The target is a bacterial protein of the SRPBCC family, and the binder is a helical miniprotein of 67 residues.

Target sequence: MTRIHNTVRIEKPVQRVYDYVTTPGNWPAWHPSSLGVSGATDHSLGPGERVTEEFRVARRRGRVVWTVREREAPRRWVIDGRVEGGGSGTIVYALTPDANGTTFERDLVYAMPNRLMALLDRLVLRRRVEAESIEALRRLKGELEREAV

Starting binder: MTYEEQLLLKLSEQAALVLAAAADIADILENGGEDGDERLERKLNEFQKHFQEYDKIIEALEKKINN

Backbone model:
Amino acid sequence: MTRIHNTVRIEKPVQRVYDYVTTPGNWPAWHPSSLGVSGATDHSLGPGERVTEEFRVARRRGRVVWTVREREAPRRWVIDGRVEGGGSGTIVYALTPDANGTTFERDLVYAMPNRLMALLDRLVLRRRVEAESIEALRRLKGELEREAV
Amino acid sequence: MTYEEQLLLKLSEQAALVLAAAADIADILENGGEDGDERLERKLNEFQKHFQEYDKIIEALEKKINN
């Protein structure tokens, strides 16, 4: 099990941030690893709704099916993922409003399908997943705060 | 050198080879070019090979301890 936790402050109202991050159609715009999504993509998802995401990490493609477990708008969202071929993950979004913005926390916990892949994760892949998670939150801040060019 | 000491030496050697393959994988992922996918596949196979050899030695050591 590997846990990656990141936080960013976004100068936008909590409801805007929540609706944006919980709408899977937006994910390719801020997640570097996301190649695209299909299924329930065009609205903020609630419990039981599913989306399929194709991703590329470490020069290898994968496919994950995410299912929404919890929705407590605008503060919390939880999804569970199952990777085609093996492996699993849980993502928790936690949002805290303040006077002029929102603190967005993303918690990712994932498991590799076997001991060999778990070792490769510890030695190589985890650092890349962490770096991509940090970059994702930077892009998210930019997307939500950016003026039209 | 005893049989157990020889197994421990071989274990150390395979651990080093696993780590070396992992470092090469990390380098390919950062700096790979046109042949990066092919090189990655070869290094993943090396990583697996050395990991499996490491496991065999661990099993041999555990069997010895249990006897």

The site combines a mostly helical stretch of the target, from Asn114 to Arg128, with a strand-and-loop segment from Arg56 to Arg60. Every structure and outcome here is a prediction, with no experimental measurement behind it. Each round alters the running best, initially the starting binder.

The first round changes Ile25 to Val on the binder, and predicted binding falls far below the running best. Ile25, in the first helix, rests against the target's Leu120. Valine is just one carbon smaller, yet the variant cannot be placed reliably on the target, so there are no new contacts to explain the drop.

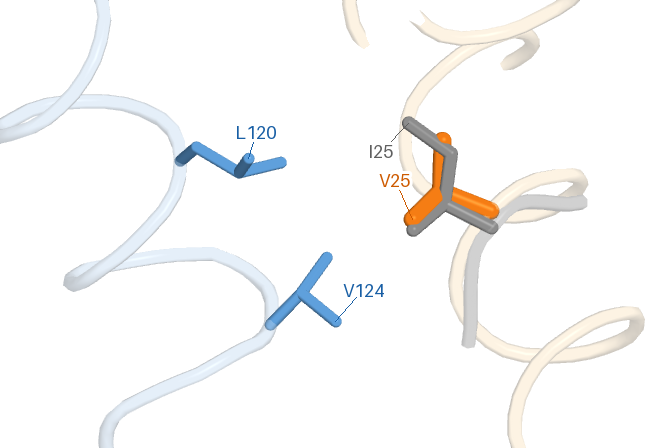
Ile25 to Val near the target's Leu120 and Val124, with the old side chain gray, the new one orange and target residues blue. Here and below, any dashes link polar atoms that lie close in one sampled model; the text counts only contacts that most of the models share.

With Ala26 to Glu, the model suggests stronger binding than the running best. Alanine offers only a methyl group to the target's Val124. Glutamate forms a salt bridge with the target's Arg127 and a hydrogen bond involving the backbone with Arg128, so a negative charge seems to suit this basic patch. The binder's Ile25 also shifts from Leu120 to Val124. Glu26 is carried forward.

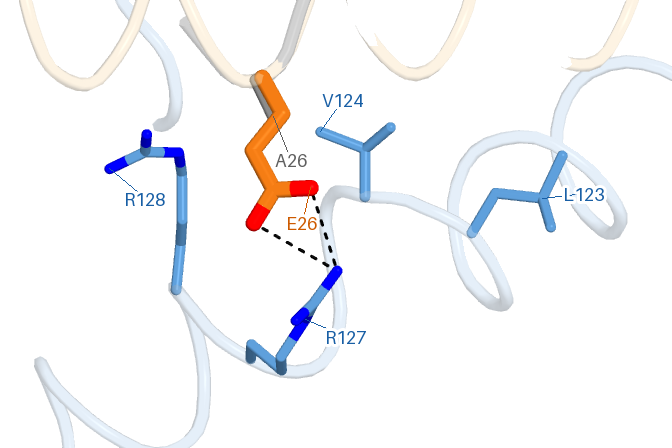
Ala26 to Glu with the target's Leu123, Val124, Arg127 and Arg128.

Ile25 to Val, now alongside Glu26, is computed to weaken binding. Isoleucine sits against the target's Val124, whereas valine only grazes it and Leu120. Glu26 picks up contact with Val124 but loses its hydrogen bond to Arg128, which may contribute.

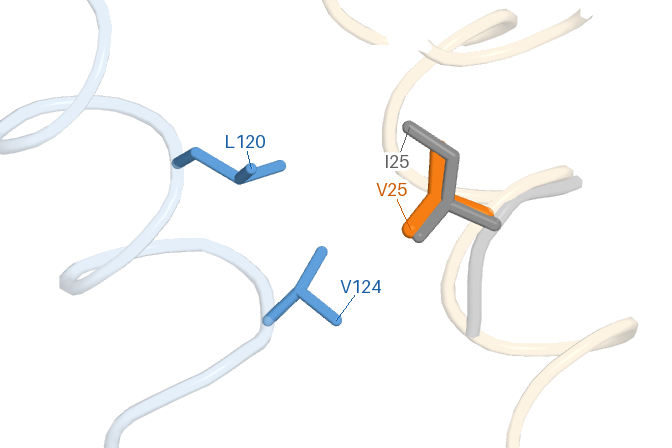
Ile25 to Val beside the target's Leu120 and Val124.

Phe51 to Met with Asp55 to Trp places the design far below the running best in predicted binding. In the second helix, Phe51 covers the target's Arg115, Leu116 and Leu119, while Asp55 pairs with Arg115. The variant gives up both a ring and a charge, and no dependable complex emerges. Either change could be responsible.

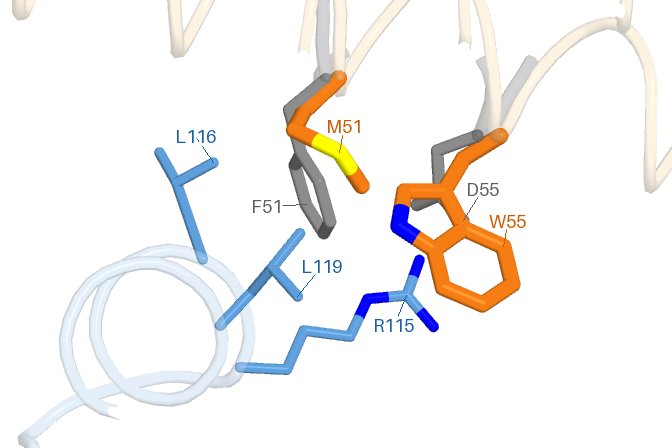
Phe51 to Met and Asp55 to Trp near the target's Arg115, Leu116 and Leu119.

Next come Phe47 to Tyr and His50 to Glu, and predicted binding is sharply down. Phe47 nestles among the target's Leu116, Leu119, Leu120 and Leu123, while His50 has no lasting contact. A hydroxyl among leucines could be costly, but the variant's placement is uncertain and the two changes cannot be separated.

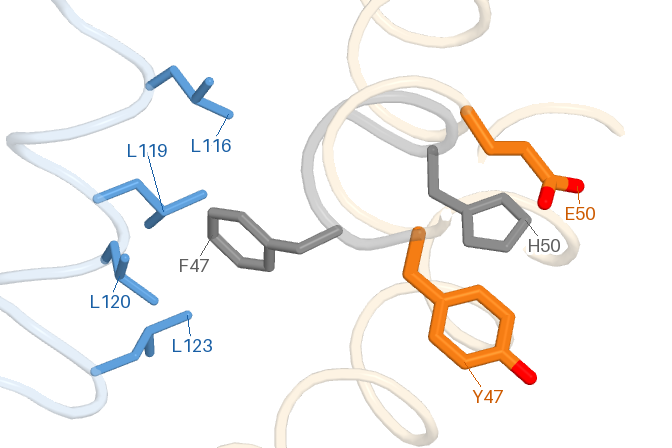
Phe47 to Tyr and His50 to Glu, laid onto the earlier pose, with the target's Leu116, Leu119, Leu120 and Leu123.

The variant with Glu26 to Trp and Asp37 to Leu looks, in the model, much weaker than the running best. Hydrophobic side chains replace the acids that pair with the target's Arg127 and Arg59, respectively. No trustworthy arrangement is found, plausibly because neither replacement can form a salt bridge.

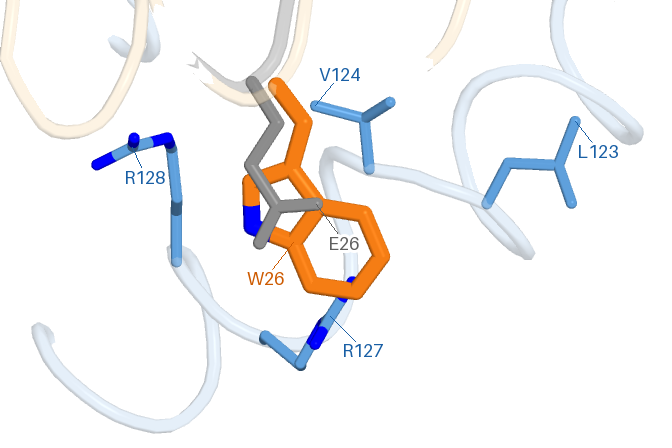
Glu26 to Trp, laid onto the earlier pose, with the target's Leu123, Val124, Arg127 and Arg128.

For Glu30 to Trp, the computed result is far weaker binding. Glu30, in the first helix, only brushes the target's Arg128, and tryptophan lies against it. The binder's Leu29 gains a backbone hydrogen bond to that arginine as Glu26 loses its own. The added contact may not make up for removing a negative charge there.

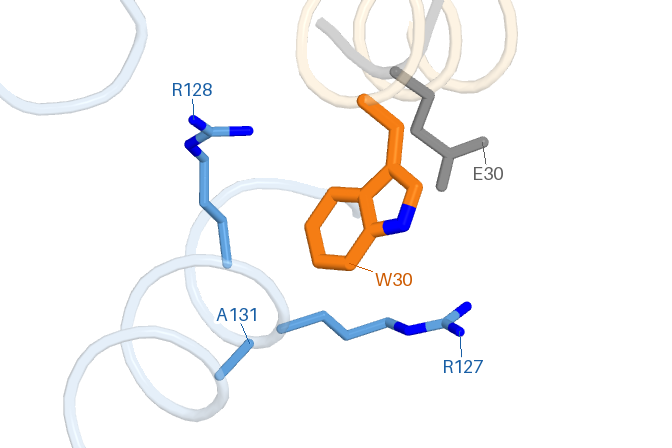
Glu30 to Trp with the target's Arg127, Arg128 and Ala131.

Gly33 to Gln ranks below the running best in predicted binding. This position, in the loop between the helices, goes from skimming the target's Arg59 to making a backbone hydrogen bond with it. Farther away, the binder's Phe47 loses the target's Leu123. The loop may need glycine's flexibility to seat the helices.

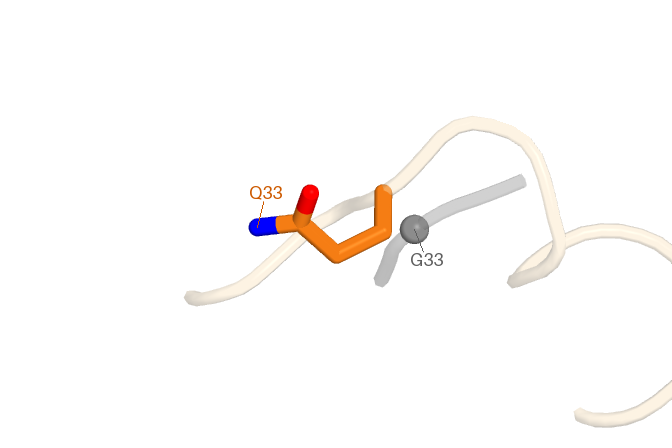
Gly33 to Gln, with no target residue close enough to be drawn.

Asp37 to Glu brings predicted binding down. Aspartate, in the second helix, forms a salt bridge with the target's Arg59. Glutamate has the same charge but only fleetingly meets Arg56 and Arg59, although the binder's Gly32 gains a backbone hydrogen bond to Arg59. The extra methylene probably misplaces the carboxylate.

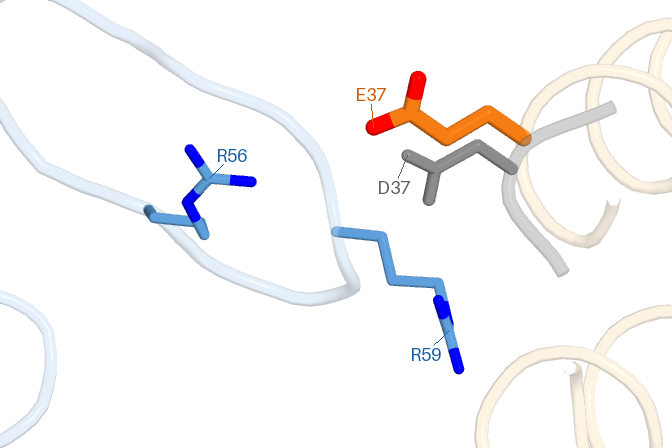
Asp37 to Glu with the target's Arg56 and Arg59.

Changing Phe47 to Leu and Phe51 to Leu appears to give much weaker modelled binding. Position 47 keeps the target's Leu116 but loses Leu119, Leu120 and Leu123, and position 51 loses Arg115. Leucines are hydrophobic too, but together they seem too small to cover the surface the rings span.

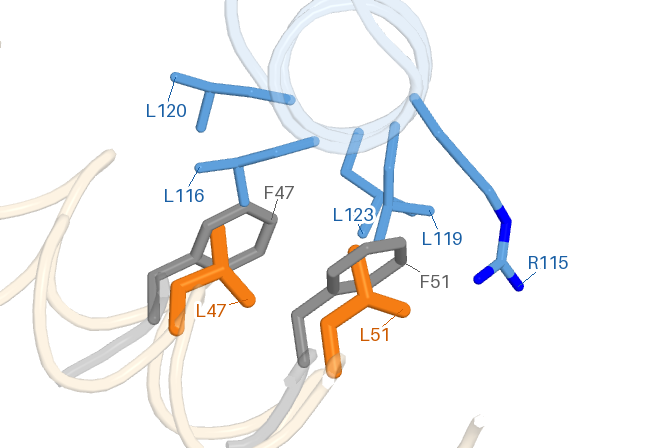
Phe47 to Leu and Phe51 to Leu with the target's Arg115, Leu116, Leu119, Leu120 and Leu123.

Leu40 to Val gives weaker computed binding. From the second helix, leucine leans on the target's Arg59, whose long aliphatic stem can accept a hydrophobic partner. Valine hardly reaches it or Ala58, and the binder's Leu44 newly meeting the target's Leu120 apparently does not compensate.

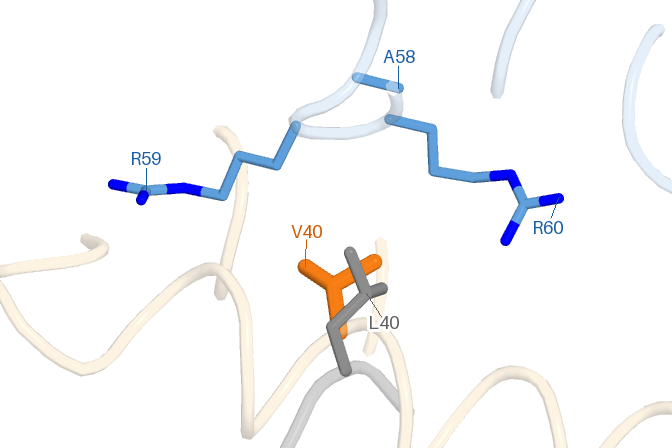
Leu40 to Val with the target's Ala58, Arg59 and Arg60.

Ile25 to Leu with Phe51 to Trp is predicted to fall well short of the running best. One change reshapes the side chain on the target's Val124, and the other enlarges the ring over Arg115, Leu116 and Leu119. Crowding is possible, but without a reliable complex the cause stays open.

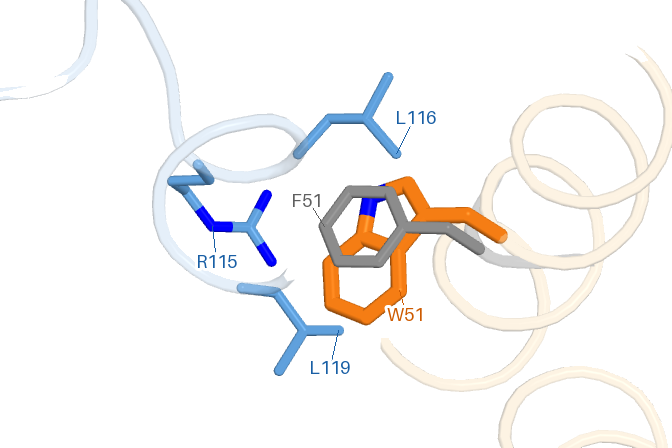
Phe51 to Trp, laid onto the earlier pose, with the target's Arg115, Leu116 and Leu119.

With Glu30 to Arg, predicted binding is down. Both side chains make only glancing contact with the target's Arg128, and Glu26 again loses its hydrogen bond there. Like the tryptophan result, this suggests that an acid at position 30 is useful even without close contact.

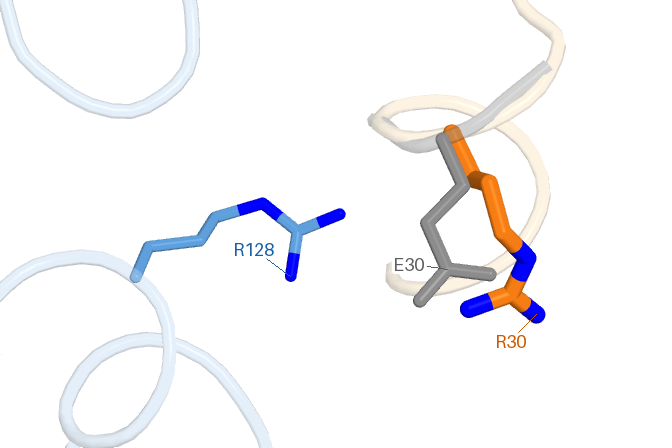
Glu30 to Arg beside the target's Arg128.

The Phe51 to Val variant is expected to bind less strongly than the running best. Valine retains the target's Leu116 but lets go of Arg115 and Leu119. Made alone, this change supports the idea that the phenyl ring's reach matters.

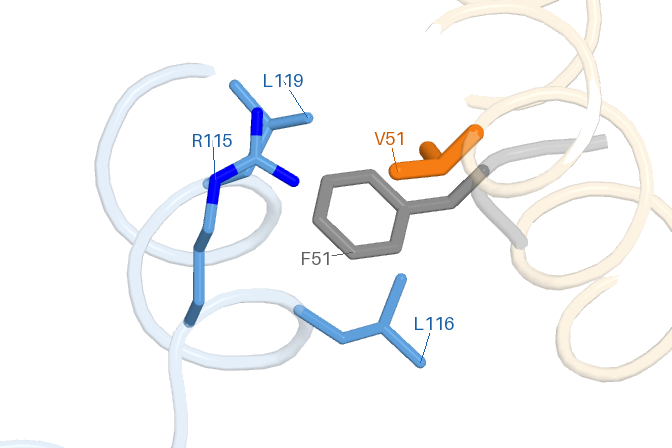
Phe51 to Val with the target's Arg115, Leu116 and Leu119.

Ile57 to Glu yields tighter computed binding. Neither side chain, late in the binder's second helix, holds a steady contact with the target, so the effect is presumably indirect, perhaps through added negative charge near an arginine-rich site. Elsewhere, Glu26 trades its hydrogen bond to the target's Arg128 for a salt bridge. The binder's Val18 gains the target's Leu119, Leu19 leaves Leu123, and Ile25 returns to Leu120. Glu57 is carried forward.

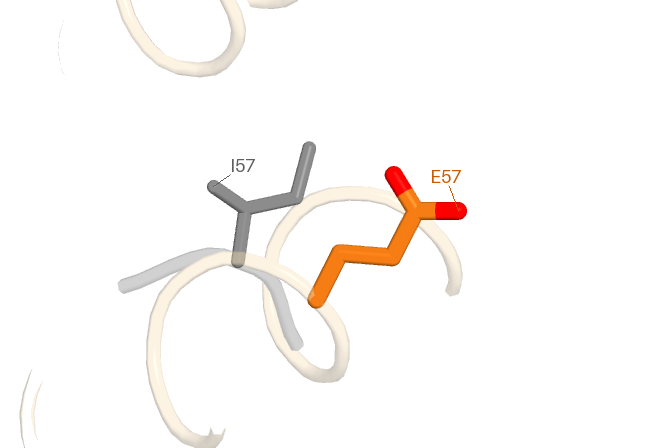
Ile57 to Glu, with the old binder laid onto the new pose and no target residue close enough to be drawn.

Leu11 to Lys with Ile25 to Val places the design above the running best in predicted binding. Position 11, in the first helix, makes no persistent target contact before or after. Val25 trades isoleucine's hold on the target's Leu120 for light contact with Leu120, Val124 and Leu125, while the binder's Leu44 gains the target's Met117. Valine did worse alone in earlier backgrounds, so its effect may depend on context, or lysine may outweigh it. Both changes are carried forward.

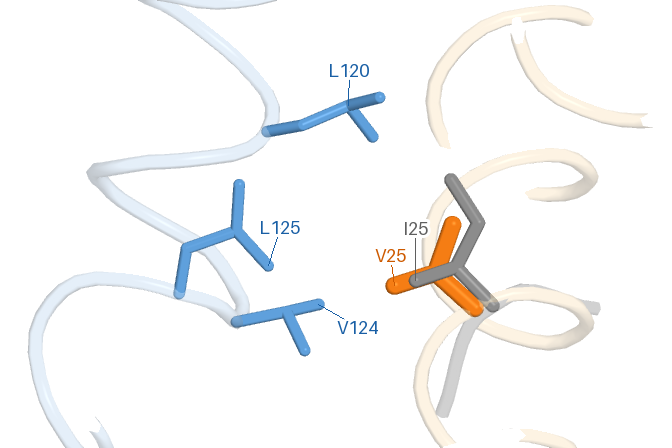
Ile25 to Val with the target's Leu120, Val124 and Leu125.

Val25 to Ile with Gln48 to Glu lowers predicted binding. Isoleucine regains the target's Leu120, and position 48, in the second helix, exchanges contact with Leu116 for a hydrogen bond to Asn114. The binder's Glu41 gains a salt bridge with the target's Arg60, but Leu44 loses Met117. The lost hydrophobic contacts may matter more, though neither change can be singled out.

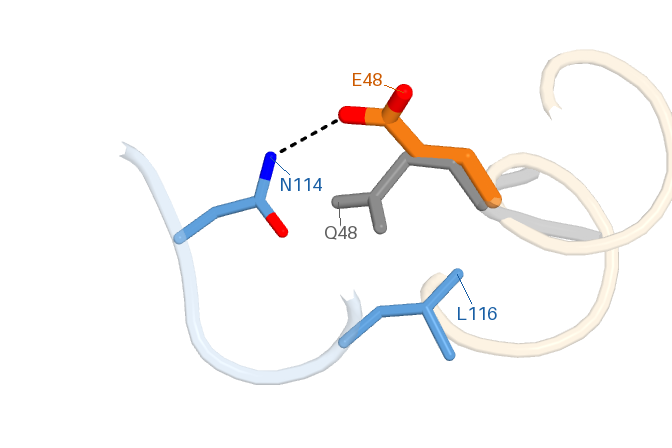
Gln48 to Glu with the target's Asn114 and Leu116.

The best design overall therefore carries Leu11 to Lys, Ile25 to Val, Ala26 to Glu and Ile57 to Glu. It is predicted to bind far better than the start, with a confidently modelled interface.

Final binder: MTYEEQLLLKKSEQAALVLAAAADVEDILENGGEDGDERLERKLNEFQKHFQEYDKEIEALEKKINN

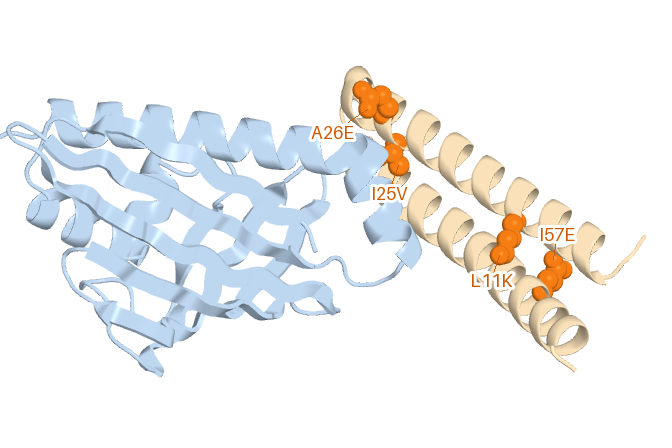
The final complex, with the target pale blue, the binder pale orange and side chains that differ from the start as orange spheres.

For this target, the predictions favor a hydrophobic center edged with acids. The binder's Val18, Ala22, Leu44, Gln48 and Phe51 cover the target's Leu116, Met117, Leu119 and Leu123, while Leu29 and Leu40 lie against the segment around Arg59. Glu26 pairs with the target's Arg127 and Arg128, Glu30 with Arg128, Asp37 with Arg56 and Arg59, and Asp55 with Arg115.

The predictions also favor keeping Gly33 and both phenylalanines, although Phe47 is only changed in pairs and is not among the final model's main contacts. They argue against shortening the side chains at 40 or 51, lengthening the acid at 37, or putting tryptophan or arginine at 30. Position 25 is best judged in context, and surface positions away from the target, such as 57, deserve attention too.